The target is translation elongation factor EFTu-like domain-containing protein.

Target sequence: MKEKEIGYVSKFFGQISVAAIEITAGKLNIGDTIHIKGHTTDFNAEIESMQVDHEPVDSVKKGDNIGVKVAHKTRRHDKVFKLVD

Starting nanobody, numbered sequentially along the chain: EVQLVESGGGLVQPGGSLTLSCAASGSTFIFFLMAWYRQAPGKKRELVAGIFTDGDTKYMDSVKGRFTISRDNAKNSVYLQMNSLRAEDTAVYYCTAIDFSGRGPRFGSYWGQGTLVTVSS

Folding the sequences together gives this model.
Amino acid sequence: MKEKEIGYVSKFFGQISVAAIEITAGKLNIGDTIHIKGHTTDFNAEIESMQVDHEPVDSVKKGDNIGVKVAHKTRRHDKVFKLVD
Amino acid sequence: EVQLVESGGGLVQPGGSLTLSCAASGSTFIFFLMAWYRQAPGKKRELVAGIFTDGDTKYMDSVKGRFTISRDNAKNSVYLQMNSLRAEDTAVYYCTAIDFSGRGPRFGSYWGQGTLVTVSS
């Protein structure tokens, strides 16, 4: 499985299980799978929706910020990779 | 600016029901998450229930089966139906919304001023 680093977790909202992710490179589309990886973190999540400036969008790129529902705990600065292939 | 306004709190007997409402004003967009938190005297603010834009819900264990969260995106509102109320549900209930808007490490976290629910004989 090829992976491309596209961002990092900037905050984790533990009670609602949402990771805030800042996009630092590449492009991310609805339906893409991401891999969140850190010292205590290693799991995949699928992108179901994204917003930029309060509007739903189909894709995001460098400089954008998103929230992702996750099944597992993440930590600030965990790396985020996009699965490509 | 976005403001959240809660309503529906009050005094109710154990076993009773209340419906809390929260309307977002100053915005026409749909928040990623709308939720209810509560805080009883001397306790930490805790999540009661949340509802995502896709309809997924989350509840704290002690309210499952008794409380139901719902949202009306056309009215930009969230509701909490509270049934089978108990003395331990007495708290100030706060509406909150979380929004991932803009560029950079910025998150819109919005809170209402709260509505008091008192469950007492």

All structures and binding outcomes here are computed rather than measured.

## Asp99Glu

Asp99Glu is predicted to be a neutral change. In the binder's CDR3 loop, either acid rests against target His54 and hydrogen bonds to it. Binder Arg45 gains a backbone hydrogen bond to target Gln15, while binder Ser101 and Arg106 lose contacts. The starting design remains the baseline.

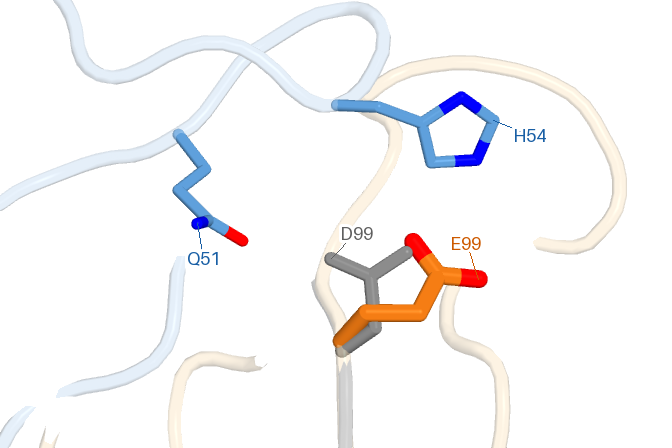
Asp99Glu beside target Gln51 and His54, with the old side chain gray, the new one orange and target residues blue. The close-ups each come from a single predicted structure, whose polar contacts are dashed; a bond that most other predictions lack is treated as absent in the text.

## Phe100Gly

Swap in Phe100Gly and predicted binding weakens. This CDR3 ring lies across target Phe13, Val18, Ala20, Ile66 and Gly67. Glycine has no side chain to cover that nonpolar patch, which may be why the variant cannot be placed reliably on the target.

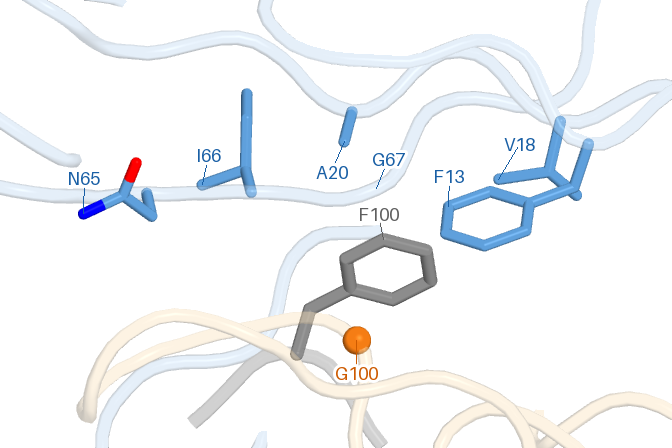
Phe100Gly with target Phe13, Val18, Ala20 and Ile66.

## Ile30Asn/Thr53Phe/Ser109Glu

The Ile30Asn/Thr53Phe/Ser109Glu variant is expected to bind on par with the baseline, and is not kept. On the binder, Phe53 reaches target Ser49, Glu109 forms a salt bridge with target Lys11, and Asn30 finds no lasting partner. In CDR1, Phe31 gains contacts while Phe29 and Phe32 lose theirs, so gains and losses may cancel.

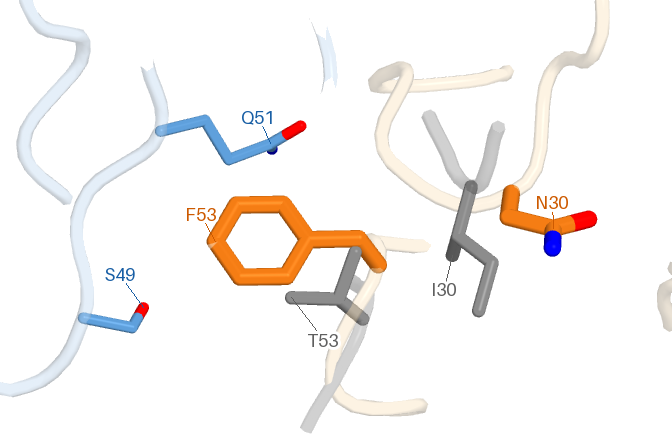
Thr53Phe and Ile30Asn with target Ser49 and Gln51.

## Phe29Thr/Thr53Phe/Ser101Gly

The sequence containing Phe29Thr/Thr53Phe/Ser101Gly is predicted to bind more tightly and becomes the baseline. In CDR2, Phe53 lies against target Ser49, Met50 and Gln51, where threonine made no consistent contact, and binder Asp54 gains a hydrogen bond to that serine. Binder Thr29 still meets target His54, while Gly101 gives up serine's hydrogen bond to it. The new ring is a plausible contributor, but no mutation is isolated here.

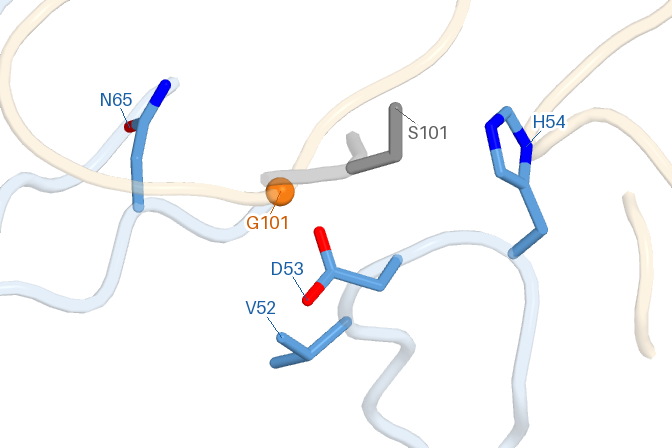
Ser101Gly with target Asp53, His54 and Asn65.

## Asp99Glu alongside Gly101

Modelled binding after Asp99Glu is now better than the baseline's, and the mutation is kept. As before, Glu99 holds target His54 and binder Arg45 gains a bond to target Gln15. This time there are no Ser101 contacts to lose, which may explain why the same mutation fares differently.

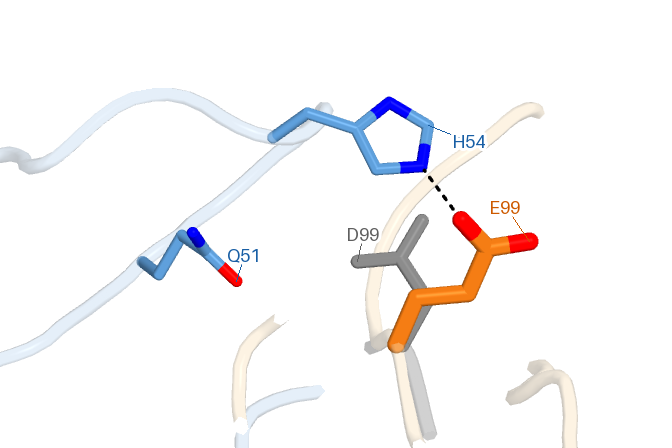
Asp99Glu with target Gln51 and His54.

## Phe32Leu

The prediction for Phe32Leu is a large setback. In CDR1, Phe32 covers target Val18 and Gly67 and makes a backbone hydrogen bond to target Gln51. With leucine, no dependable binding arrangement emerges. Glycine leaves a strand's backbone exposed, and a flat ring probably suits that surface better than a branched chain.

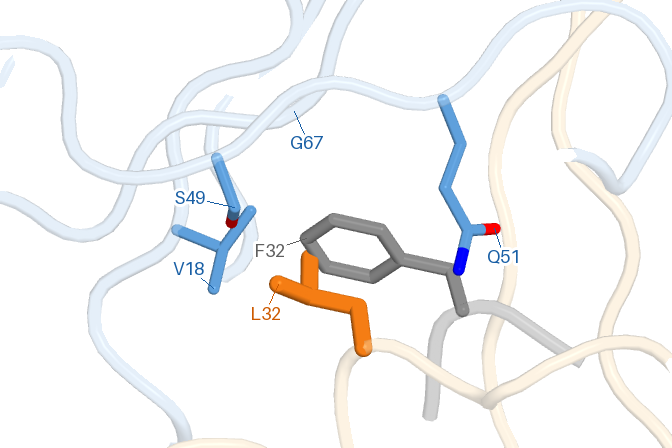
Phe32Leu with target Val18, Gln51 and Gly67.

## Leu33Tyr/Phe52Tyr

Swap in Leu33Tyr/Phe52Tyr and the nanobody ends up a stronger predicted binder, so both mutations carry forward. Tyr33 keeps leucine's contact with target Ile16. Tyr52 stays against target Lys69, trades target Val18 for Ile16, and hydrogen bonds to the Ile16 backbone, presumably through its new hydroxyl.

Binder Phe32 also reaches target Val68 and Lys69, and binder Ile30 meets target Pro56, though some backbone hydrogen bonds to target Gln15 and Gln51 disappear. Either tyrosine, or both, could account for the gain.

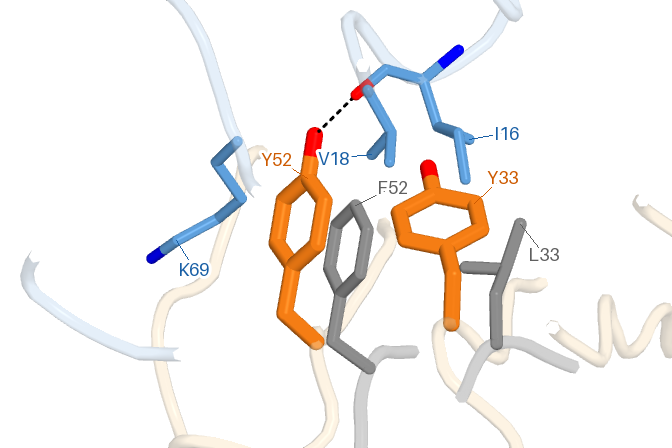
Phe52Tyr and Leu33Tyr with target Ile16, Val18 and Lys69.

## Gly101Asn

The Gly101Asn variant is expected to bind more strongly and becomes the baseline. Glycine only grazes target Asp53 and His54, whereas asparagine settles against the histidine. Further along CDR3, Gly102 gains a backbone hydrogen bond to target Asn65 and Pro105 meets target Ala20. Replacing a flexible glycine may help steady the loop.

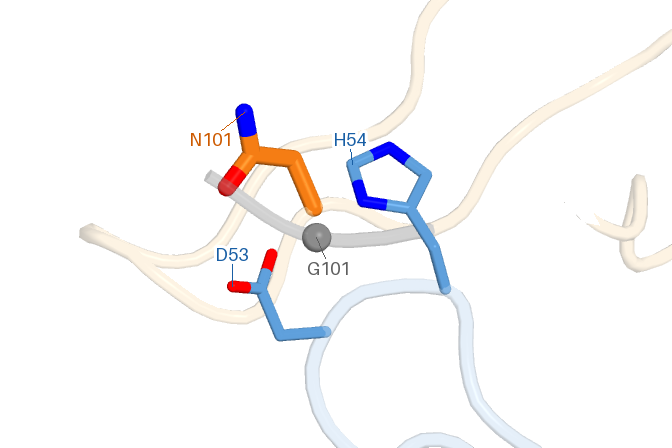
Gly101Asn with target Asp53 and His54.

## Phe32His

The sequence containing Phe32His is predicted to bind far more loosely. Binder Phe32 now touches target Val18, Gln51, Gly67, Val68 and Lys69, and with histidine the binder's placement becomes uncertain. Histidine is flat but smaller and more polar, suggesting that a ring alone is not enough.

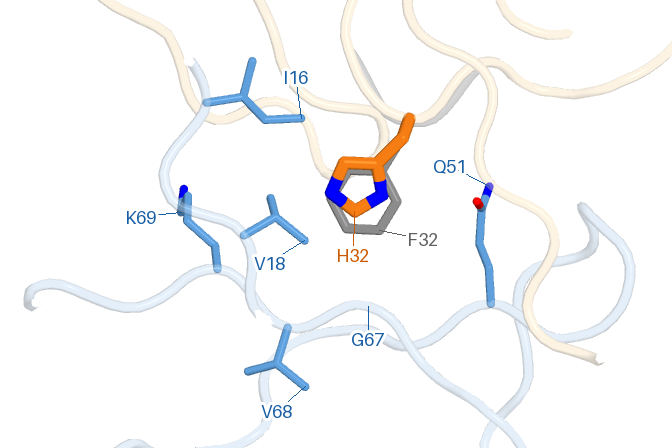
Phe32His with target Val18, Gln51, Gly67, Val68 and Lys69.

## Ile30Ser/Phe32His/Phe107Asp

Computed binding after Ile30Ser/Phe32His/Phe107Asp is far worse than the baseline's, with no trustworthy bound structure. The binder gives up the isoleucine against target Pro56 and the CDR3 ring covering target Lys11, Phe13, Val18 and Ala20. Aspartate seems ill suited to that largely nonpolar patch, but Phe32His is very damaging alone, so the cost of the others is unknown.

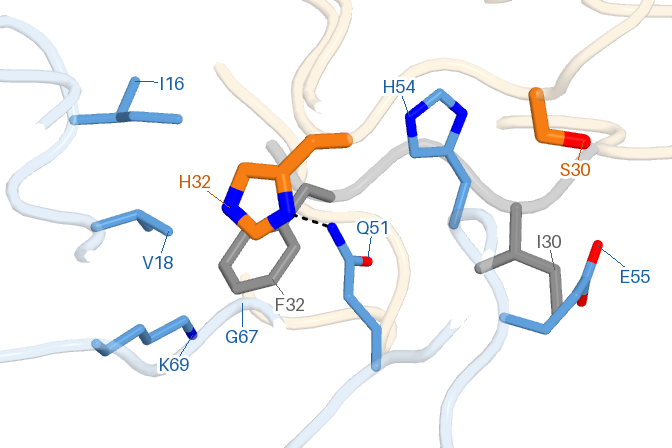
Phe32His and Ile30Ser with target Val18, Gln51, His54 and Gly67.

## Ile30Val

Ile30Val comes out neutral in the prediction, and the baseline keeps isoleucine. Valine preserves the contact with target Pro56 and the backbone hydrogen bond to target Gln51, and adds a main-chain bond with target His54. A slightly smaller branched side chain appears to serve equally well.

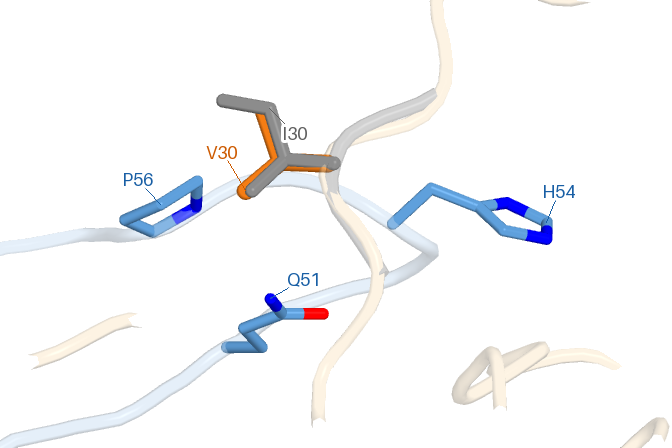
Ile30Val with target Gln51, His54 and Pro56.

## Phe32Val/Tyr33Phe

Swap in Phe32Val/Tyr33Phe and predicted binding falls sharply. Binder Phe33 still leans on target Ile16, but Val32 only brushes target Ile16, Val18 and Gln51, and binder Gly102 loses its bond to target Asp53. Given the earlier results at position 32, the short valine is the likelier cause, though it is not tested alone.

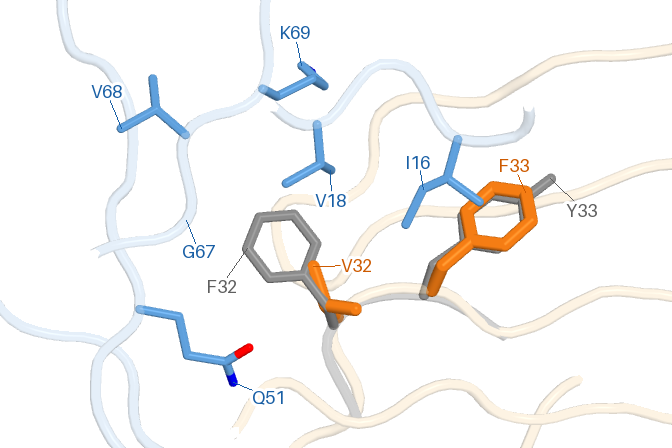
Phe32Val and Tyr33Phe with target Ile16, Val18, Gln51 and Gly67.

## Phe31Leu

The Phe31Leu variant is expected to bind much more weakly than the baseline. Either residue at this CDR1 position makes only glancing contact with target Gln51, though neighboring binder Phe32 loses touch with target Val68. Phe31 might support the loop's shape, but the contacts do not explain so large a drop.

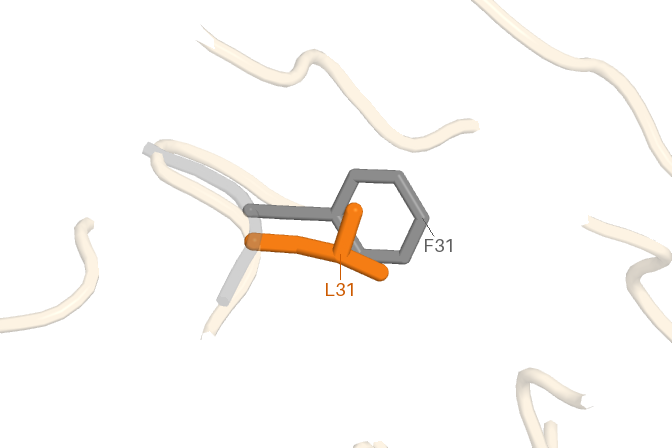
Phe31Leu, with no target residue near enough to draw.

## Tyr52Phe/Ile98Thr

The sequence containing Tyr52Phe/Ile98Thr is modelled as binding far more loosely, and its position on the target is unresolved. Phe52 lacks the hydroxyl that likely bonds to the backbone of target Ile16. In CDR3, a smaller, polar threonine replaces the isoleucine lying on target Phe13 and Ile16. Either loss could matter.

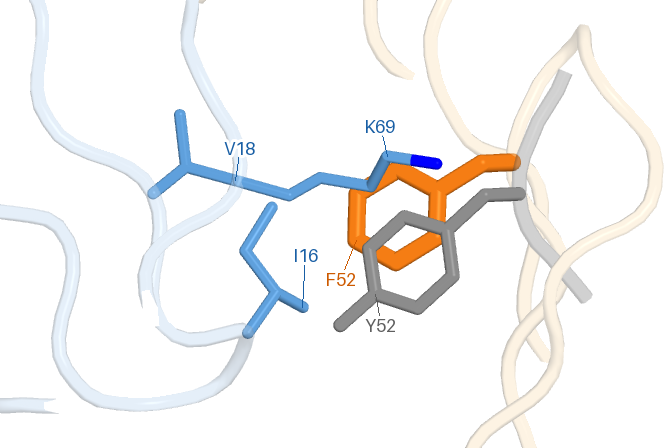
Tyr52Phe with target Ile16, Val18 and Lys69.

## Phe100Asn

Predicted binding after Phe100Asn is far worse than the baseline's. Binder Phe100 now sits against target Ala20, Gln51, Asn65, Ile66 and Gly67, and the asparagine variant yields no convincing complex. A small polar amide probably cannot replace the ring's broad nonpolar face.

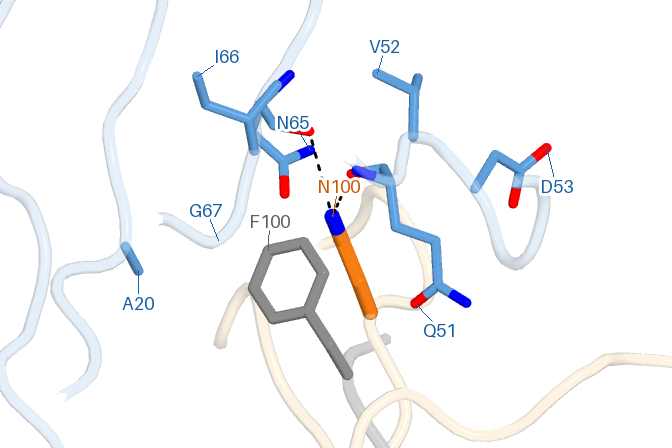
Phe100Asn with target Ala20, Gln51, Asn65, Ile66 and Gly67.

## Phe100Met

For Phe100Met, the computed result is a large setback. Methionine retains a backbone hydrogen bond to target His54 but none of the ring's packing. Binder Phe32 also loses target Val68 and Lys69, and binder Ile98 loses target Phe13. The site seems to need shape as well as hydrophobicity, and Phe100 stays.

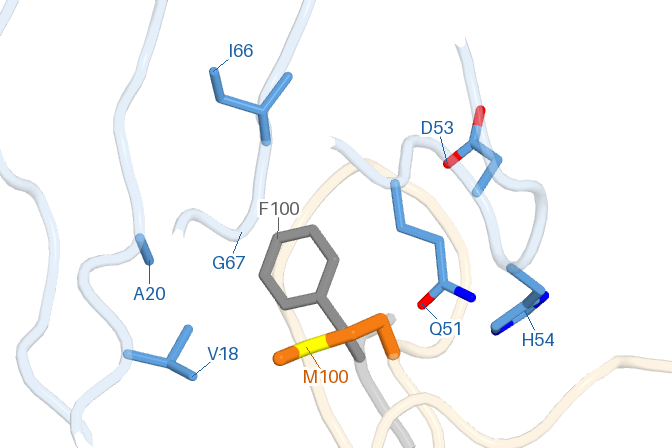
Phe100Met with target Ala20, His54, Ile66 and Gly67.

## What this target wants

The best design carries Phe29Thr/Leu33Tyr/Phe52Tyr/Thr53Phe/Asp99Glu/Ser101Asn and is predicted to bind far better than the starting nanobody.

Final sequence: EVQLVESGGGLVQPGGSLTLSCAASGSTTIFFYMAWYRQAPGKKRELVAGIYFDGDTKYMDSVKGRFTISRDNAKNSVYLQMNSLRAEDTAVYYCTAIEFNGRGPRFGSYWGQGTLVTVSS

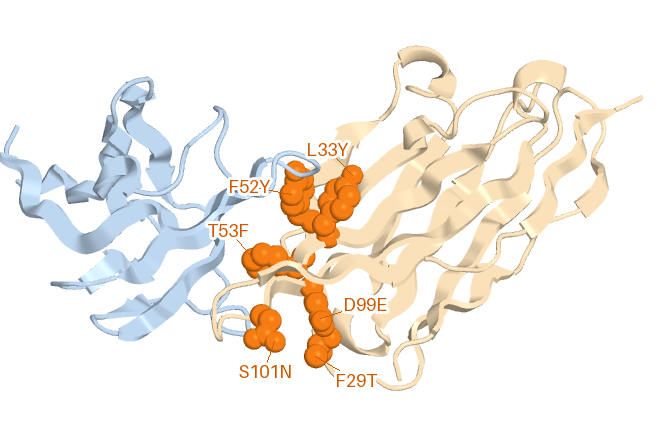
The final complex, with the target pale blue, the binder pale orange and side chains that differ from the start as orange spheres.

The predictions most clearly favor phenylalanine at binder positions 32 and 100, covering the target's strands around Val18, Ala20 and Gly67. They also favor keeping binder Phe31, despite its scant contact. Binder Ile98 and Phe107 extend the nonpolar cover over target Phe13, Tyr33 and Tyr52 meet target Ile16, and Phe53 lies along target Ser49 to Gln51, although these positions are only changed in combination.

Around target His54, the predictions favor polar binder residues: glutamate at 99, depending on the surrounding sequence, and asparagine over glycine at 101. Binder Asp54 and Asp56 pair with target Lys69 but are never varied, while position 30 accepts isoleucine or valine. Above all, the predictions argue against trading the binder's rings at 31, 32 and 100 for smaller side chains, even hydrophobic ones such as leucine or methionine, and against polar residues at 32 and 100.